# Mutational analysis of a minibinder against a tRNA-specific adenosine deaminase

The target was a tRNA-specific adenosine deaminase from Streptomyces, a type of enzyme that converts adenosine to inosine in tRNA. Its binding site was a largely nonpolar surface of helices and loops, bordered by charged residues.

Target sequence: MTGHPSALPQPWHLPFELAWEALRAGSRPVGAVLVDAGGRVVAAGRNRSEETTAPPGQLAGTAIAHAEVNALAQLPTGTRADDGHGLRLYTTLEPCLLCSGALIHSHVRHVVYAAADPMWRGVENVPGVGGLIAERWARREGPVGGPLAAFSRLLMDTWTMARAAAVPTAPGPGLLDAPTVHAAYAALLPHL

The starting minibinder, 64 residues long, engaged this site mainly through two helices: MAEVTPEEVRAIKKAAFEVFKQSEEIPEKYKSAPTPEELPEKFQKFYRGLVKIYLIFFAKSKRE

Co-folded model of the target and the binder:
């Protein structure tokens, strides 16, 4: 039914474009955008953990160069997102513990994610510890599911297979079983 | 040169169908379907949406 760029619901086109760029660059294919109350993208970031350069104010070449961190890092000190006029973070993959902490410190009270990340299952229980963590824990909406979630998982599994090809190991966790991932990977690798 | 080939489209469709069938949203009874055309319309839309998203970004990468 839907099949061209305008068919991705707003604001999902840019996060997935960023995820695709990360995949092509060799980094984990995760993209994230901050959106204001009017629906405008005010900052965008992607994973750059396997790269050496990043735009000013963003991280590359480090395990914490996550898409969410790179988007949130662009908010100036003193940005107040927590008074009902705040920002929403849209990310292609469920925020991990690191990125949940970055949300707390950035006062971004809402995050929407396309796909669940089974690797970090349990992170949703962290606010159970109470205190400031619970008070500032971002509202989590997700997984959005459907084709967006499936595509996010496909990107992550493709990345895992590309890295596994450099070191002969089993594919990492994901939606795809090994035969399906190998078949998709073999067809697509010459173009990544 | 920049266009997605029929072989690549076929590979994308095969990968998309397997990803679709492994999605938690798909009732177990449809995970054994041999083709997308045998699915209820809402799941065909899911599958077609996945294929189209994949093709959008794959085609873009071939042009770059």
């Amino acid at each position: 039914m839907t099949g061209h760029p305008s068919a991705l619901p707003q604001p999902w086109h840019l996060p997935f474009e960023l995820a695709w760029e990360a995949l092509r660059a060799g980094s984990r294919p995760v993209g994230a955008v901050l959106v204001d109350a009017g629906g405008r993208v005010v900052a965008a970031g992607r994973n750059r953990s396997e790269e050496t350069t990043a735009p000013p104010g963003q991280l590359a070449g480090t395990a914490i160069a996550h898409a969410e961190v790179n988007a949130l890092a662009q908010l100036p000190t003193g940005t107040r997102a927590d008074d009902g006029h705040g920002l929403r973070l849209y990310t292609t993959l469920e925020p991990c513990l690191l990125c949940s902490g970055a949300l707390i410190h950035s006062h971004v009270r809402h995050v929407v994610y396309a796909a669940a990340d089974p690797m970090w299952r349990g992170v949703e229980n962290v606010p159970g510890v109470g205190g400031l963590i619970a008070e500032r824990w971002a509202r989590r909406e997700g997984p959005v599911g459907g084709p967006l979630a499936a595509f996010s998982r496909l990107l992550m599994d493709t990345w895992t297979m590309a890295r596994a090809a450099a070191v002969p190991t089993a594919p990492g966790p994901g939606l795809l079983d090994a035969p399906t991932v190998h078949a998709a990977y073999a067809a697509l690798l010459p173009h990544l | 040169m920049a266009e997605v080939t029929p072989e690549e489209v076929r590979a994308i469709k095969k990968a998309a169908f397997e990803v679709f069938k492994q999605s938690e949203e798909i009732p177990e009874k449809y995970k054994s379907a041999p083709t997308p055309e045998e699915l209820p319309e809402k799941f065909q839309k899911f599958y077609r949406g996945l294929v189209k998203i994949y093709l959008i970004f794959f085609a873009k990468s071939k042009r770059e």

All structures and binding effects described here were computed rather than measured. Each mutant was made from, and compared with, the best design up to that point, termed the baseline.

## 1. Glu24→Arg, Phe46→His and Phe57→Tyr

Together, these mutations pushed predicted binding sharply downward. On binder helix 2, Phe46 had rested against target Gly146, Pro147 and Ala150, and Phe57 had occupied a pocket including target Phe16, Trp20 and Phe151. Binder Glu24, in a loop, had no stable partner. The mutant could not be placed reliably, perhaps because both rings became more polar.

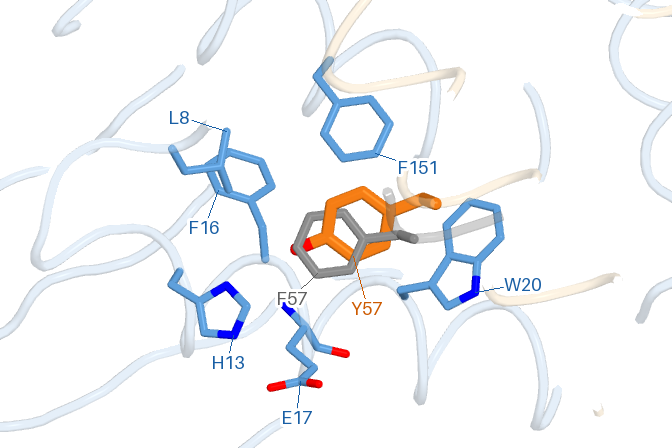
Binder Phe57→Tyr is shown with the old side chain gray, the new one orange and target residues, including Phe16, Trp20 and Phe151, blue. Each close-up shows one of several predicted models, with close polar atoms joined by dashes; the discussion ignores those that don't recur across predictions.

## 2. Glu25→Met, Leu50→Tyr and Ile53→Lys

If tested, this mutant would be expected to fall far behind the baseline. Binder Leu50 and Ile53, on helix 2, had flanked target Phe151, while binder loop residue Glu25 hydrogen-bonded to the backbone of target Gly146. No convincing complex emerged. Added bulk and charge on a hydrophobic patch were plausible causes.

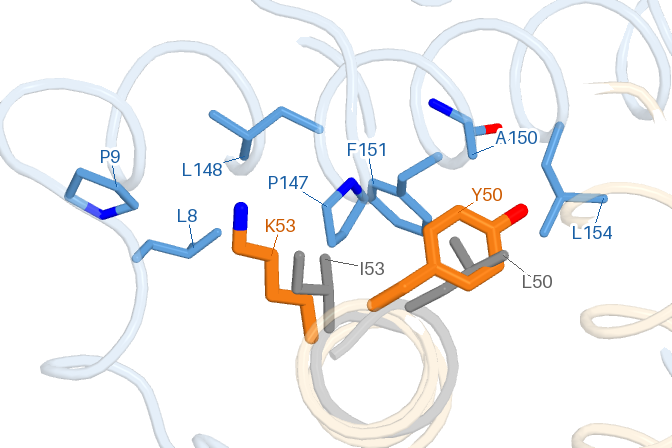
Binder Leu50→Tyr and Ile53→Lys are overlaid on the baseline pose near target Leu8, Pro147, Ala150 and Phe151.

## 3. Ala15→Glu and Gln22→Asp

The predicted effect of this pair on binding was strongly negative. On binder helix 1, Ala15 had touched target Ala184, and Gln22 had lain against target Leu176. The mutant's position was uncertain, but carboxylates are costly to remove from water and probably suited these nonpolar neighbours poorly.

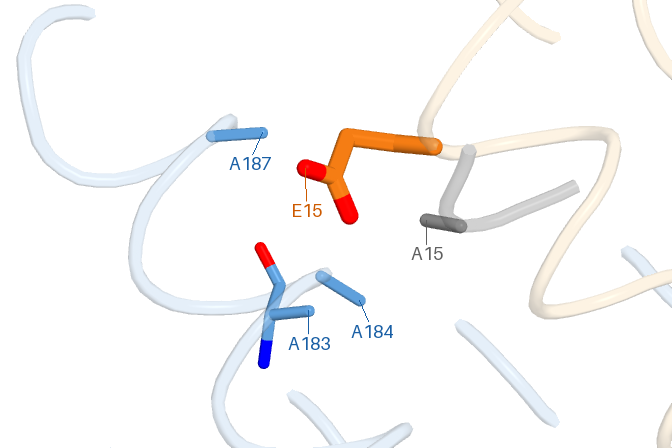
Binder Ala15→Glu is shown beside target Ala183, Ala184 and Ala187.

## 4. Phe57→Met

In silico, the affinity of the Phe57→Met mutant declined steeply relative to the baseline. The binder's ring had been surrounded by target Leu8, His13, Phe16, Glu17, Trp20 and Phe151, and without it no dependable binding mode was found. Since methionine is also nonpolar, this single change suggested that the pocket required the ring's shape as well as its hydrophobicity.

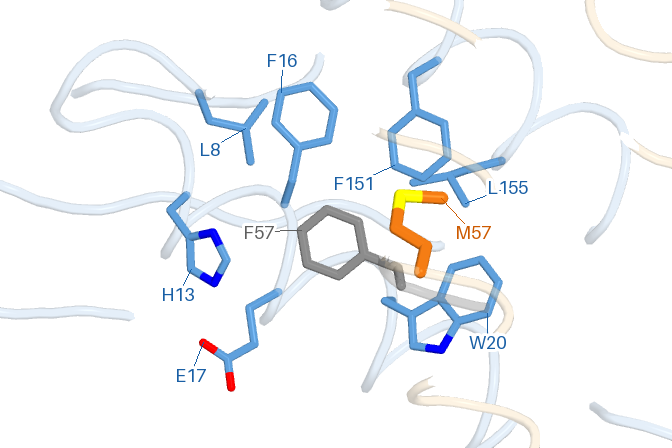
Binder Phe57→Met is superimposed on the baseline pose among target Phe16, Trp20 and Phe151.

## 5. Gln22→Asn and Lys62→Asn

On evaluation, this mutant was predicted to bind more weakly than the baseline. Shortening binder Gln22 removed its contact with target Leu176, and the nearby binder Ala15 and Val19 lost target Ala184 and Ala150, respectively. Binder Lys62, late in helix 2, had only grazed target His191, and its replacement had no lasting contact. Loosening of helix 1 seemed the likelier cause, although neither mutation was isolated.

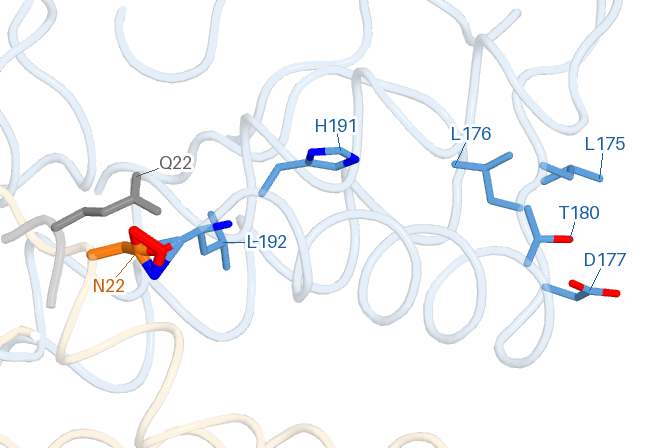
Binder Gln22→Asn is shown with target Leu176, Asp177 and Thr180.

## 6. Ala15→Phe, Lys52→Arg and Ser61→Asp

This combination amounted to an upgrade in predicted binding and became the baseline. Binder Phe15 reached beyond target Ala184 to Leu154, Tyr185 and Leu188. On binder helix 2, Asp61 lay against target Trp20 and Arg24, as serine had, but formed a salt bridge with that arginine. Binder Arg52 merely brushed the target's N-terminal segment, which lysine had not engaged. Either the packing or the charge pair might have supplied the gain.

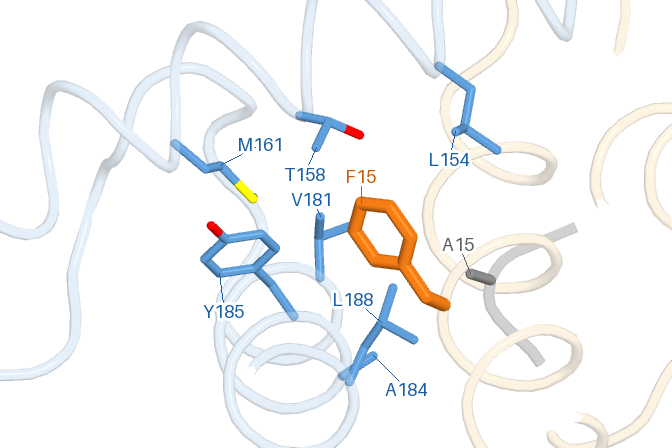
Binder Ala15→Phe is shown with target Leu154, Ala184, Tyr185 and Leu188.

## 7. Glu8→Pro and Phe57→Tyr

These mutations drove modelled binding far downward. Binder residue 8 still touched target His191, and binder Tyr57 kept the pocket contacts except target His13, so the contacts explained little. Proline may have disturbed helix 1, or the tyrosine hydroxyl may have been costly to bury.

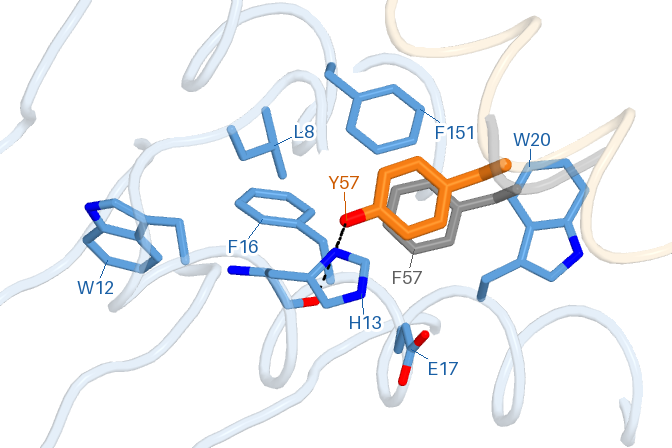
Binder Phe57→Tyr is shown among target His13, Phe16, Trp20 and Phe151.

## 8. Ala16→Leu

In a test, Ala16→Leu would be expected to trail the baseline by a wide margin. This alanine on binder helix 1 had scarcely reached target Leu154, yet leucine left the binder without a credible placement. The position probably lacked room for a larger side chain, whether against the target or within the binder.

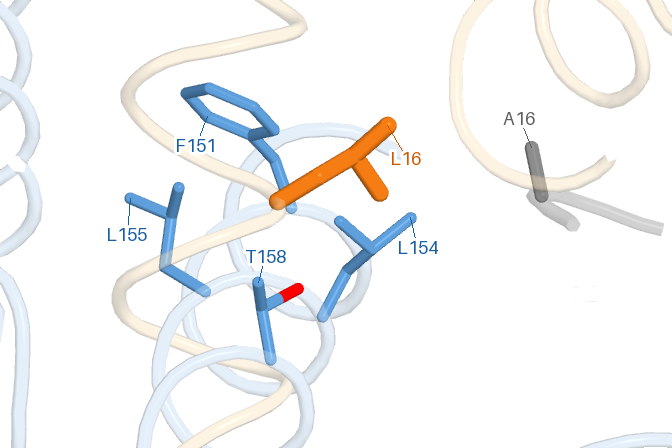
Binder Ala16→Leu is overlaid on the baseline pose near target Phe151, Leu154 and Leu155.

## 9. Tyr54→Met and Phe58→Lys

The computed effect of these helix 2 mutations on binding was positive, and both were carried forward. Binder Tyr54 had contacted target Trp20, Phe151 and Leu154, of which methionine kept only Phe151. Binder residue 58 exchanged packing against target Trp20 and His191 for a hydrogen bond to His191. The binder shifted, bringing its Lys60 against target Trp20 and its Glu25 back to target Gly146, a contact lost in mutant 6. Removing bulky rings may have allowed a better overall fit.

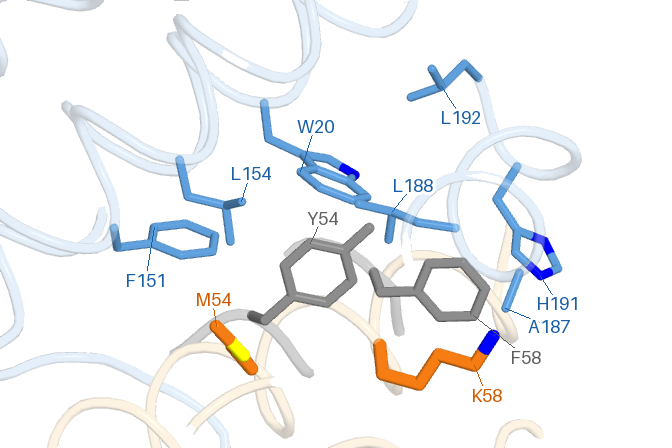
Binder Tyr54→Met and Phe58→Lys are shown with target Trp20, Phe151, Leu154 and His191.

## 10. Phe46→Tyr and Phe57→Tyr

The computed affinity of this mutant declined relative to the baseline. Both binder rings kept their packing partners and added hydrogen bonds, Tyr46 to the backbone of target Gly146 and Tyr57 to target Glu17. These bonds may not have repaid the cost of stripping water from the hydroxyls.

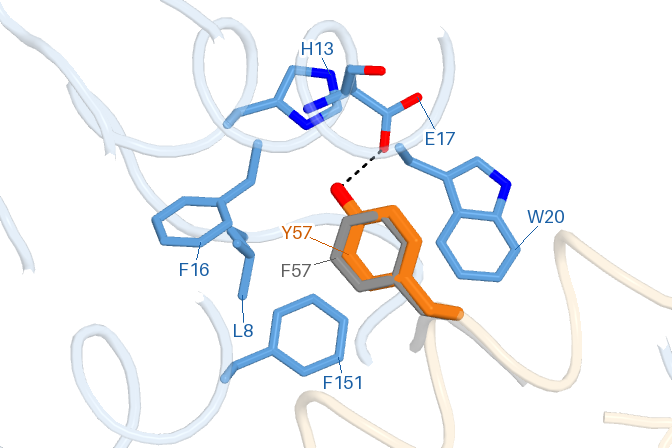
Binder Phe57→Tyr is shown with target Leu8, Phe16, Glu17 and Trp20.

## 11. Phe15→Lys, Tyr30→Leu and Gly49→Asp

When evaluated, this mutant was predicted to bind far more weakly than the baseline. Binder Phe15 had rested on target Leu154 and Ala184, binder Gly49 on helix 2 had just reached target Pro147, and binder Tyr30, in a loop, had no persistent target contact. No reliable complex was obtained. Charges beside nonpolar surfaces were a possible cause, as was damage to the binder's fold.

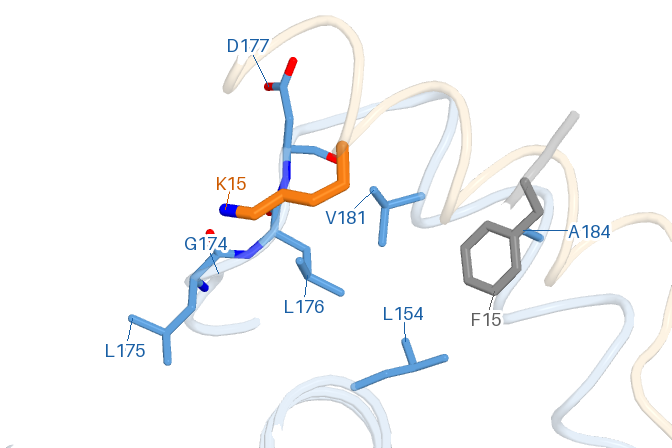
Binder Phe15→Lys is superimposed on the baseline pose near target Leu154, Val181 and Ala184.

## 12. Phe15→Ala

Phe15→Ala represented an upgrade in predicted binding and gave the new baseline. Alanine kept target Ala184 but gave up target Leu154. Meanwhile, binder Met54 gained target Leu154 and Leu188, and binder Val19 gained target Thr180. The smaller residue apparently let both helices settle more closely. This hinted that mutant 6 had benefited from its other mutations, although the pose had since changed.

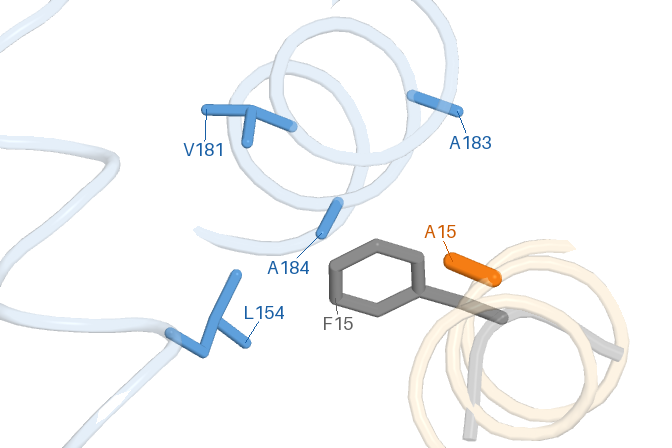
Binder Phe15→Ala is shown beside target Leu154, Val181 and Ala184.

## 13. Asp61→Leu

Asp61→Leu moved predicted binding essentially nowhere, and aspartate was retained. Leucine kept contact with target Leu189 but lost target Trp20 and the salt bridge to target Arg24. That bridge therefore appeared dispensable, perhaps because nonpolar contact compensated for it.

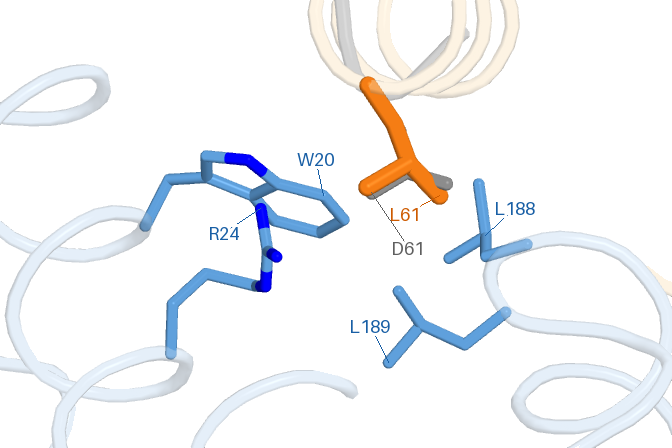
Binder Asp61→Leu is shown with target Trp20, Arg24 and Leu189.

## 14. Glu18→Gln, Met54→Arg and Lys58→Tyr

If assayed, this mutant would be expected to come out far behind the baseline. Binder Met54 had nestled among target Phe151, Leu154 and Leu188, binder Lys58 had hydrogen-bonded to the backbone of target Ala187, and binder Glu18 on helix 1 had touched target Thr180. The mutant's binding mode was unresolved. Arginine in the hydrophobic cluster was the most plausible liability, though it was not examined alone.

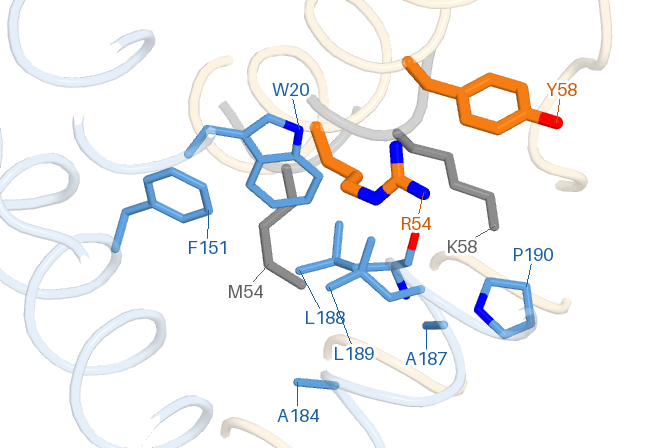
Binder Met54→Arg and Lys58→Tyr are overlaid on the baseline pose near target Trp20, Phe151, Ala187 and Leu188.

## 15. Lys60→Ala and Asp61→Asn

The modelled effect of this pair on binding was strongly negative. Binder Lys60 had formed a salt bridge with target Glu17 and leaned on target Trp20, whereas alanine only skimmed target Arg24. Binder Asn61 replaced the salt bridge to that arginine with a hydrogen bond, and the pose shifted. Because mutant 13 had tolerated losing the aspartate, removal of the lysine seemed the likelier cause.

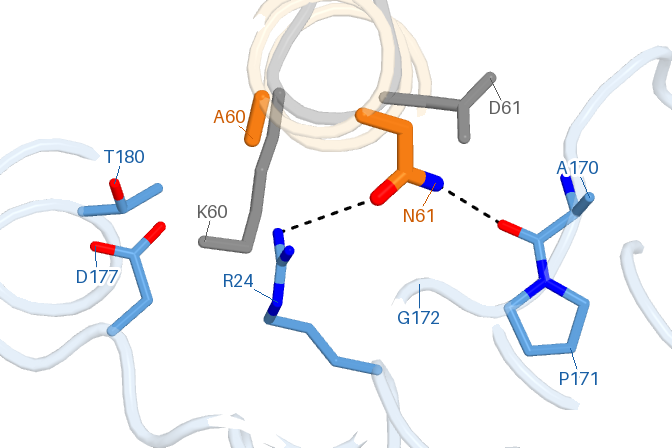
Binder Lys60→Ala and Asp61→Asn are shown with target Arg24, Asp177 and Thr180, the old binder being laid onto the new pose.

## The final design and the target's preferences

Mutant 12 was the best design overall, with a confidently modelled interface and far better predicted binding than the start. It carried Lys52→Arg, Tyr54→Met, Phe58→Lys and Ser61→Asp.

Final sequence: MAEVTPEEVRAIKKAAFEVFKQSEEIPEKYKSAPTPEELPEKFQKFYRGLVRIMLIFKAKDKRE

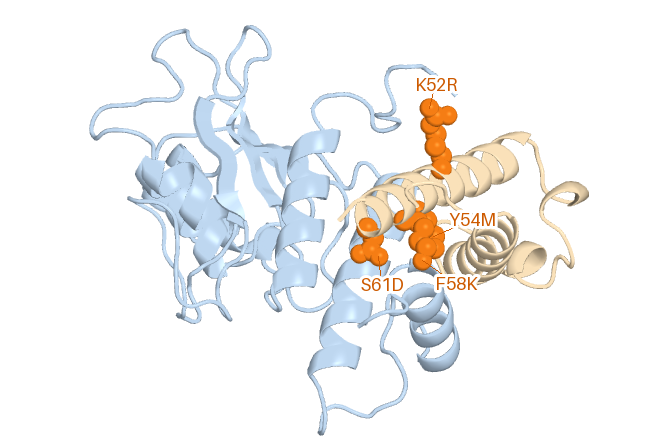
The final complex is shown with the target pale blue, the binder pale orange and side chains differing from the start as orange spheres.

The predictions favoured a hydrophobic face on binder helix 2, with Phe46 against target Pro147 and the binder's Leu50, Ile53, Met54 and Phe57 around target Phe151. The clearest preference was for phenylalanine at binder position 57, where methionine fared poorly, as did every mutant containing tyrosine there. On helix 1, they favoured alanine at positions 15 and 16 and glutamine at 22, which in the final model hydrogen-bonded to target Asp177 and Thr180.

At the rim, the favoured arrangement paired binder Lys60 with target Glu17 and binder Lys58 with the target backbone, while position 61 accepted aspartate or leucine. With the caveat that many mutations came in groups, the predictions argued against charge at binder positions 15, 53 and 54, hydroxyls on the rings at 46 and 57, and extra bulk at 15 and 16.